Researcher: The target is the cysteine-rich protein YhjQ from Nitrosocosmicus, possibly just one domain of it: MNTSLINQKNQTCIDTCNECAMMCEACCTECMSNTEMAGMMGRCMMMCRDCALMCTMTAMMMARGSEYSKQMCEMCATICDACAMECEKMGNKMEACKECAEMCKKCAQECRNMMR

The starting design is a 93-residue minibinder: GESVEELAARYFSSRSLRRIARRVERELRGKSLEQKERMVQVMLALYFRRFLRYLAREEGIRVSPRKLLEIYRNRRRYVREIMREIRRERRRR

How does it sit?

Modeller: All structures and effects on binding here are computed, with nothing measured in an experiment. The binder lays helices 3 and 4 across a helical face of the target. In helix 3, Met39, Val42 and Met43 gather around target Met60, Gln35 hydrogen-bonds to the backbone of target Ala63 and Arg64, and Arg49 and Arg53 pair with target Glu25. Helix 4 covers target Met22 and Met23, with Arg73 and Arg75 forming salt bridges to target Glu19 and Asp15. Between these helices, binder Arg62 reaches target Glu30.

Researcher: Take the best design so far as the reference for each trial. What does the binder mutation Met43Arg do?

Modeller: Met43Arg is predicted to be advantageous and becomes the reference. This helix 3 position still rests on target Met60, as arginine's long hydrocarbon stem allows. The backbone of binder Gln41 gains a hydrogen bond to target Asn18, while binder Leu46, Arg49 and Leu52 give up some packing. The benefit may come from a shift in how the helix sits.

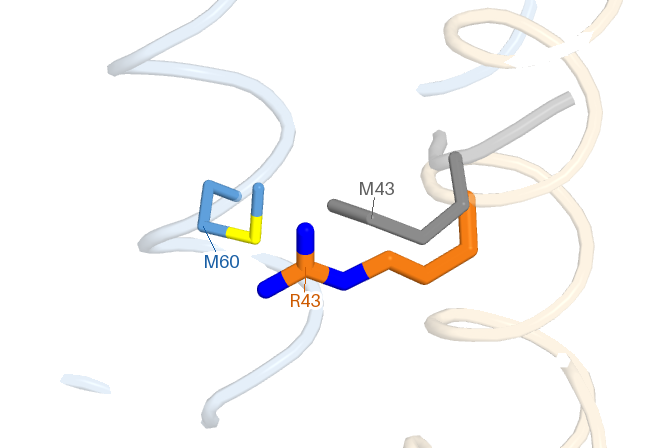
Met43Arg beside target Met60, with the old side chain gray, the new one orange and target residues blue. Here and below, any dashes link polar atoms that lie close in one sampled model; the discussion ignores those that don't recur across predictions.

Researcher: And Arg49Met, further along that helix?

Modeller: Predicted binding is weaker with Arg49Met, so arginine stays. It makes a salt bridge to target Glu25 and a hydrogen bond to target Thr56. Methionine keeps the contact with target Met22 and adds Ala21, but cannot replace those polar bonds. Extra packing elsewhere apparently fails to compensate.

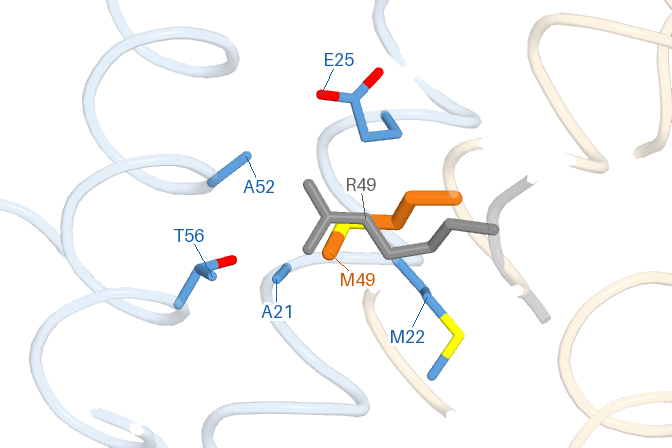
Arg49Met with target Ala21, Met22, Glu25, Ala52 and Thr56.

Researcher: What about Tyr72Trp, in helix 4?

Modeller: Tyr72Trp gives stronger predicted binding and joins Met43Arg in the reference. Both rings lie against target Glu19 and Met22. With the partners unchanged, the contacts alone don't explain the gain, though the broader indole may cover the methionine and the glutamate's stem more fully.

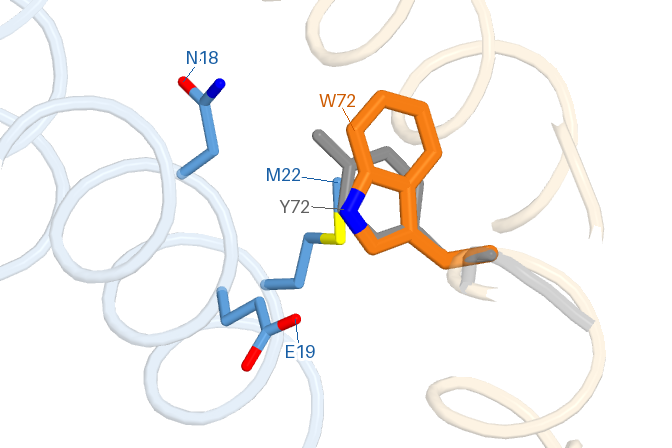
Tyr72Trp with target Asn18, Glu19 and Met22.

Researcher: How does Glu34Arg fare?

Modeller: Glu34Arg is predicted to be tolerated, without a gain, and is not kept. Glutamate only grazes target Asn7, whereas arginine lies against it, and binder Arg38 picks up contacts with target Asn7 and Asn10. Added contact at this edge seems to count for little.

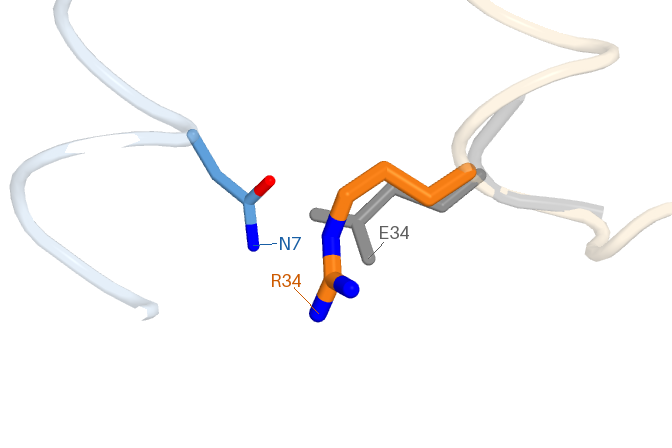
Glu34Arg beside target Asn7.

Researcher: What does Arg49Met do with Trp72 in place?

Modeller: Arg49Met is again predicted to be damaging and is dropped. Methionine packs against target Ala21, Met22 and Glu25, but the salt bridge to Glu25 and the hydrogen bond to target Thr56 disappear. Binder Gln41 and Arg75 also lose their bonds to target Asn18 and Asp15. The same outcome in both backgrounds suggests that this site needs arginine's charged, hydrogen-bonding tip.

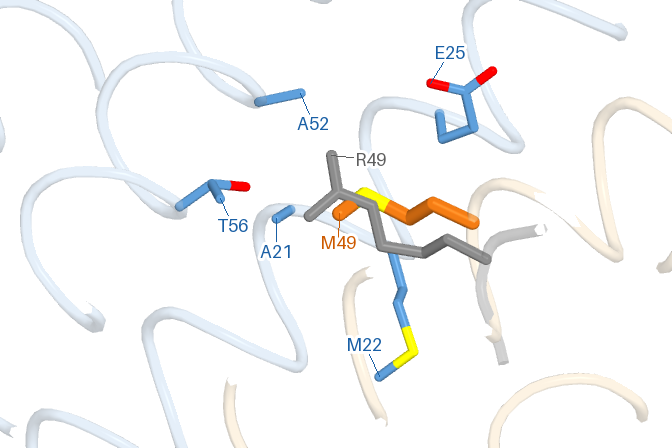
Arg49Met in the Trp72 design, with target Ala21, Met22, Glu25, Ala52 and Thr56.

Researcher: What happens with Met39Phe?

Modeller: Met39Phe weakens predicted binding, so methionine remains. Either side chain touches target Met60, Ala63 and Arg64. With phenylalanine, binder Glu27 gains a salt bridge to target Arg64, but binder Arg43 leaves target Met60 and the Gln41 bond to target Asn18 goes. A rigid ring may displace helix 3 where a flexible chain can adapt.

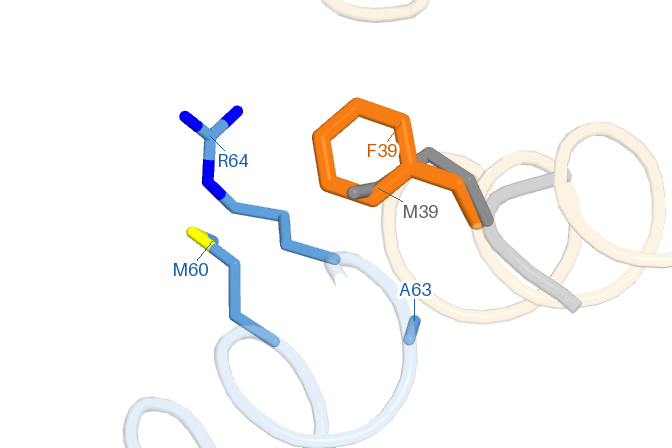
Met39Phe with target Met60, Ala63 and Arg64.

Researcher: And Leu68Met, in helix 4?

Modeller: Predicted binding is about the same with Leu68Met, and the reference stands. Leucine touches target Met22, and methionine extends to target Met23 as well. Both suit this nonpolar patch, but the extra reach brings no evident benefit.

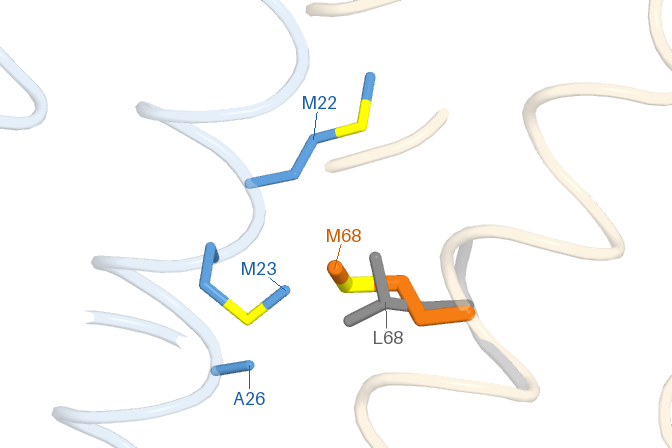
Leu68Met with target Met22, Met23 and Ala26.

Researcher: What comes of Arg38Ser?

Modeller: Arg38Ser is predicted to be tolerated but is not adopted. Arginine lies across target Ile14 and Ala63. The much shorter serine keeps Ala63, loses Ile14 and hydrogen-bonds to target Gln11. Either that is an even trade or the position contributes little.

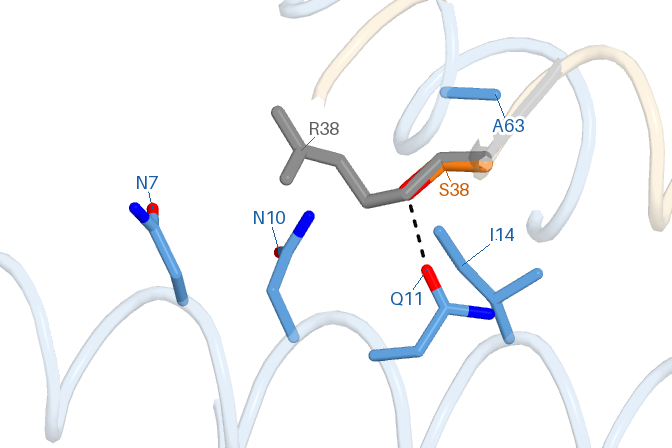
Arg38Ser with target Asn7, Asn10, Gln11, Ile14 and Ala63.

Researcher: What about Leu28Met, over in helix 2?

Modeller: Leu28Met leaves predicted binding essentially level, so leucine stays. It hardly reaches target Ala63, whereas methionine settles against target Arg64. Binder Gln35 loses its hydrogen bonds to the target backbone, and binder Arg43 comes off target Met60. Meanwhile binder Glu27 and Lys31 form hydrogen bonds with target Arg64, which may offset the losses.

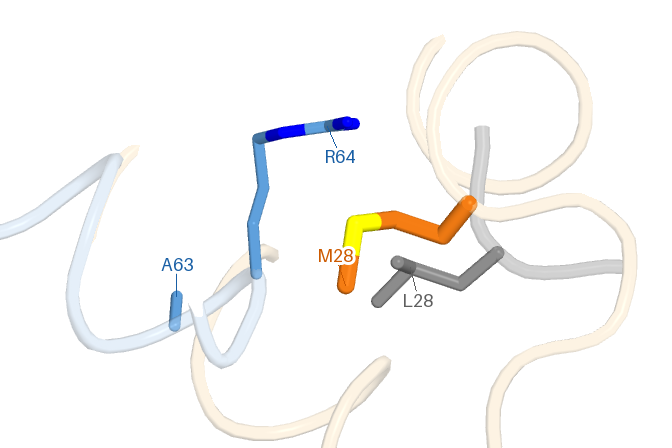
Leu28Met with target Ala63 and Arg64.

Researcher: Does Arg38Met change anything?

Modeller: Arg38Met is predicted to be neutral and is set aside. Methionine retains the packing on target Ile14 and Ala63 and adds Gln11. A positive charge appears unnecessary here, and a more hydrophobic side chain earns nothing extra.

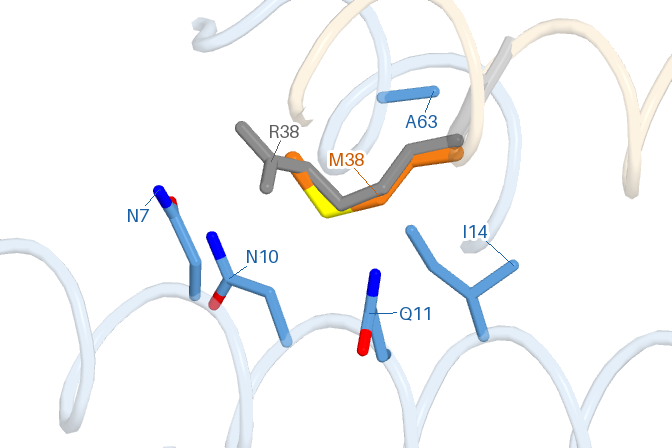
Arg38Met with target Asn7, Asn10, Gln11, Ile14 and Ala63.

Researcher: How about Phe48Leu, in helix 3?

Modeller: Phe48Leu is predicted to be damaging, and phenylalanine is retained. Leucine still touches target Met22, but binder Gln41 loses its hydrogen bond to target Asn18. Aromatic rings often pair well with methionine's sulfur, so the smaller leucine may offer a poorer surface.

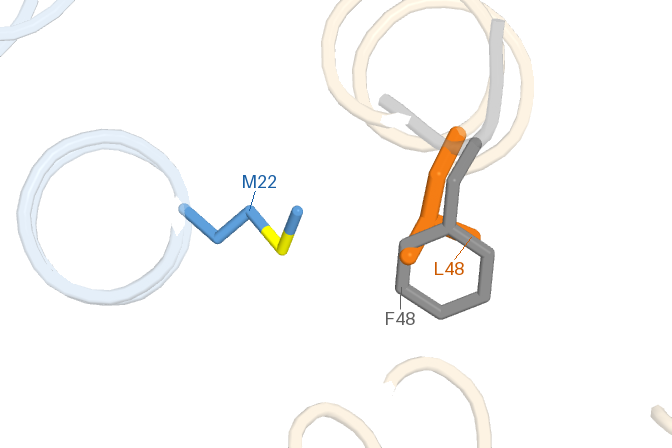
Phe48Leu beside target Met22.

Researcher: What does reversing a charge with Arg53Asp do?

Modeller: Arg53Asp makes no appreciable difference to predicted binding and is not carried forward. The salt bridge to target Glu25 goes, and aspartate finds no lasting partner. Binder Arg49 still pairs with that glutamate, which may make Arg53 dispensable.

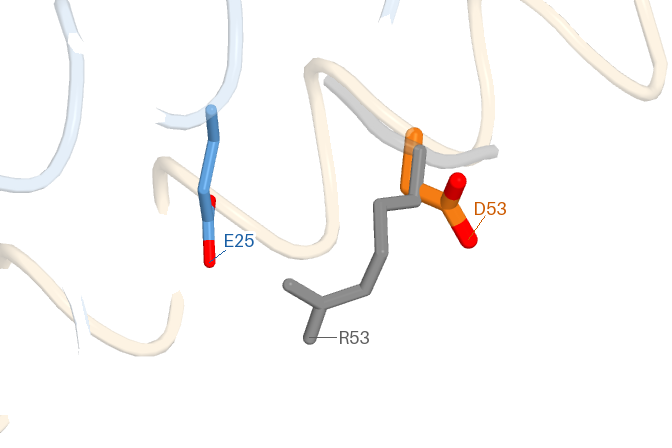
Arg53Asp beside target Glu25.

Researcher: And Arg38Asn?

Modeller: Arg38Asn is predicted to be tolerated, leaving the reference as it is. Asparagine touches target Ile14 and Ala63, just as arginine does. Together with serine and methionine, it suggests that this position is indifferent to a wide range of size and polarity.

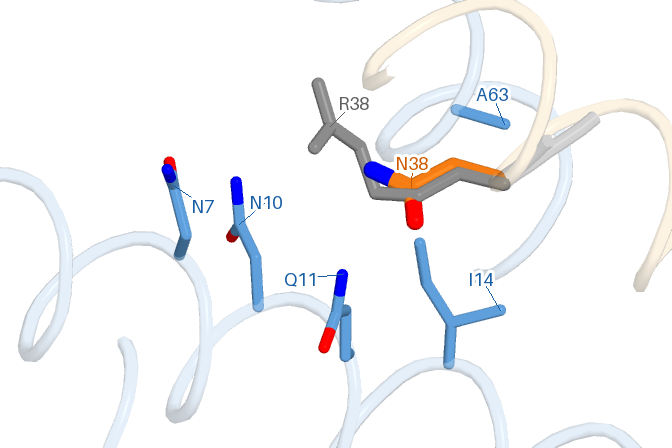
Arg38Asn with target Asn7, Asn10, Gln11, Ile14 and Ala63.

Researcher: What about Arg62Gln, in the loop?

Modeller: Predicted binding holds steady with Arg62Gln, which is not kept. Arginine rests on target Thr29 and pairs with target Glu30, while glutamine only brushes those residues and target Ser33. A salt bridge from a loop may be worth little because water competes for both charges.

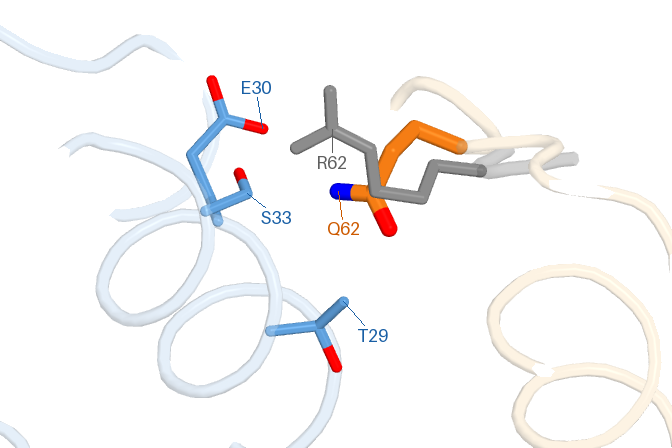
Arg62Gln with target Thr29, Glu30 and Ser33.

Researcher: How does Leu68Ile compare?

Modeller: Leu68Ile is predicted to be tolerated, and leucine remains. Like methionine here, isoleucine adds target Met23 to the existing Met22 contact. Binder Arg62 loses its salt bridge to target Glu30, again without an apparent cost. Position 68 seems to accept nonpolar chains of different shapes.

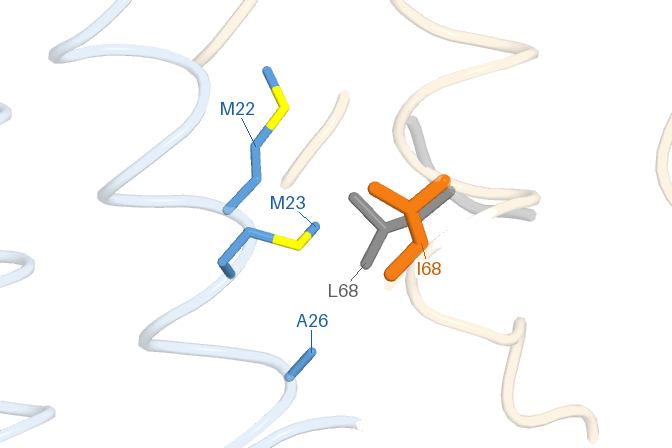
Leu68Ile with target Met22, Met23 and Ala26.

Researcher: What is the effect of Gln35Tyr?

Modeller: Gln35Tyr leads to weaker predicted binding and is discarded. Glutamine's amide hydrogen-bonds to the backbone of target Ala63 and Arg64, whereas tyrosine merely leans on Arg64. Binder Gln41 and Arg75 also lose their bonds to target Asn18 and Asp15. Leu28Met shed the same Gln35 bonds harmlessly but formed others nearby, so the trouble may be losing them without replacement.

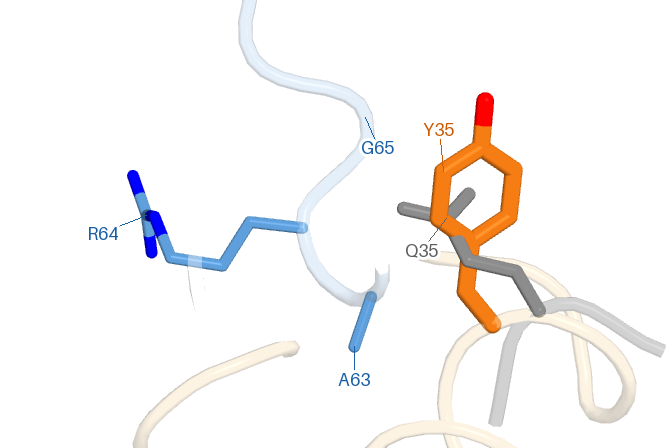
Gln35Tyr with target Ala63, Arg64 and Gly65.

Researcher: What does a longer side chain do in Ala45Met?

Modeller: Ala45Met is predicted to be neutral, so alanine stays. Alanine sits against target Asn18, and methionine also reaches target Met22. Binder Leu52 and Leu69 move into contact with Met22 as binder Trp72 leaves it, so the packing seems to be redistributed with no net gain.

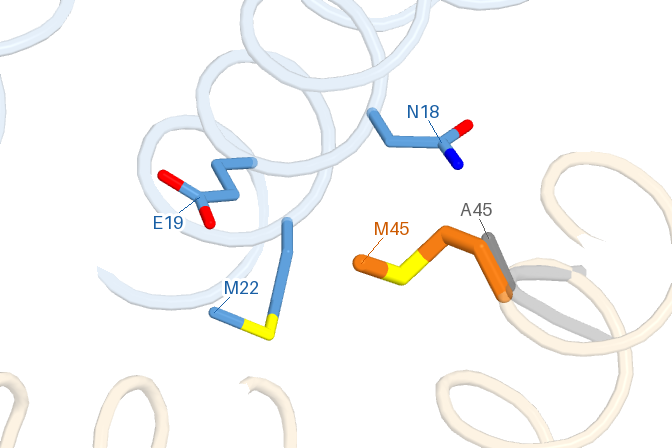
Ala45Met with target Asn18, Glu19 and Met22.

Researcher: And Ala45Ser?

Modeller: Ala45Ser is predicted to be damaging and is not adopted. Serine keeps the contact with target Asn18 and adds a hydrogen bond to it, but the bond from binder Gln41's backbone to Asn18 disappears. The hydroxyl may compete for that partner. Since the larger methionine is accommodated, polarity is a likelier problem than size.

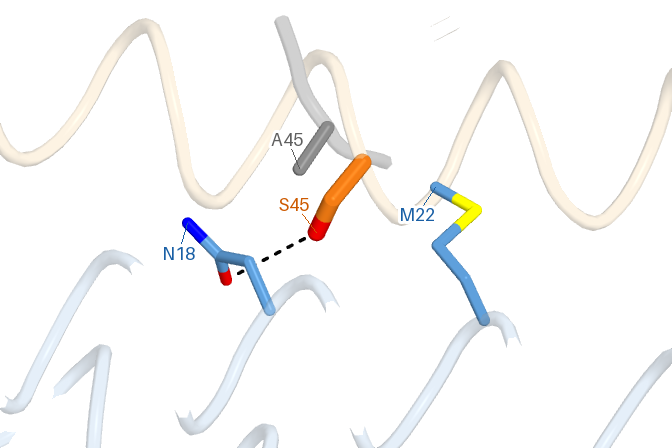
Ala45Ser with target Asn18 and Met22.

Researcher: Which design comes out best overall?

Modeller: The one carrying Met43Arg and Tyr72Trp. Its predicted binding is far stronger than the starting design's, and its interface is modelled with confidence.

Its sequence is: GESVEELAARYFSSRSLRRIARRVERELRGKSLEQKERMVQVRLALYFRRFLRYLAREEGIRVSPRKLLEIWRNRRRYVREIMREIRRERRRR

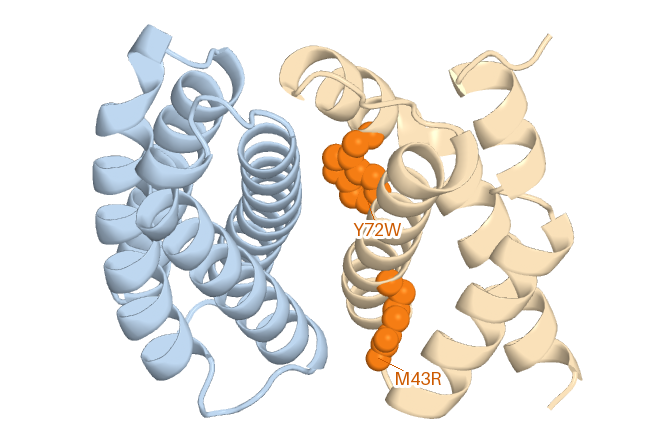
The whole final complex, with the target pale blue, the binder pale orange and the side chains that differ from the start shown as orange spheres.

Researcher: So what does this target want from a binder?

Modeller: The predictions favor aromatic cover for target Met22, with tryptophan at binder position 72, phenylalanine at 48 and a nonpolar chain at 68. Around target Met60, they favor flexible methionine at binder position 39 and arginine at 43. Binder Arg49 supplies the charged tip for target Glu25 and Thr56, and binder Gln35 supplies an amide for the target backbone at Ala63 and Arg64.

They also favor a nonpolar residue at binder position 45, with the Gln41 backbone bonded to target Asn18. That bond vanishes in most of the mutations predicted to be damaging, though it may simply signal a well-seated helix. Binder positions 28, 34, 38, 53 and 62 are forgiving of the substitutions tried.

The changes to avoid are an aromatic ring at binder position 35 or 39, serine at 45, leucine at 48 and methionine at 49. Extra contacts alone are a poor guide, and the predictions favor keeping the central polar bonds while giving target Met22 a broad surface to rest against.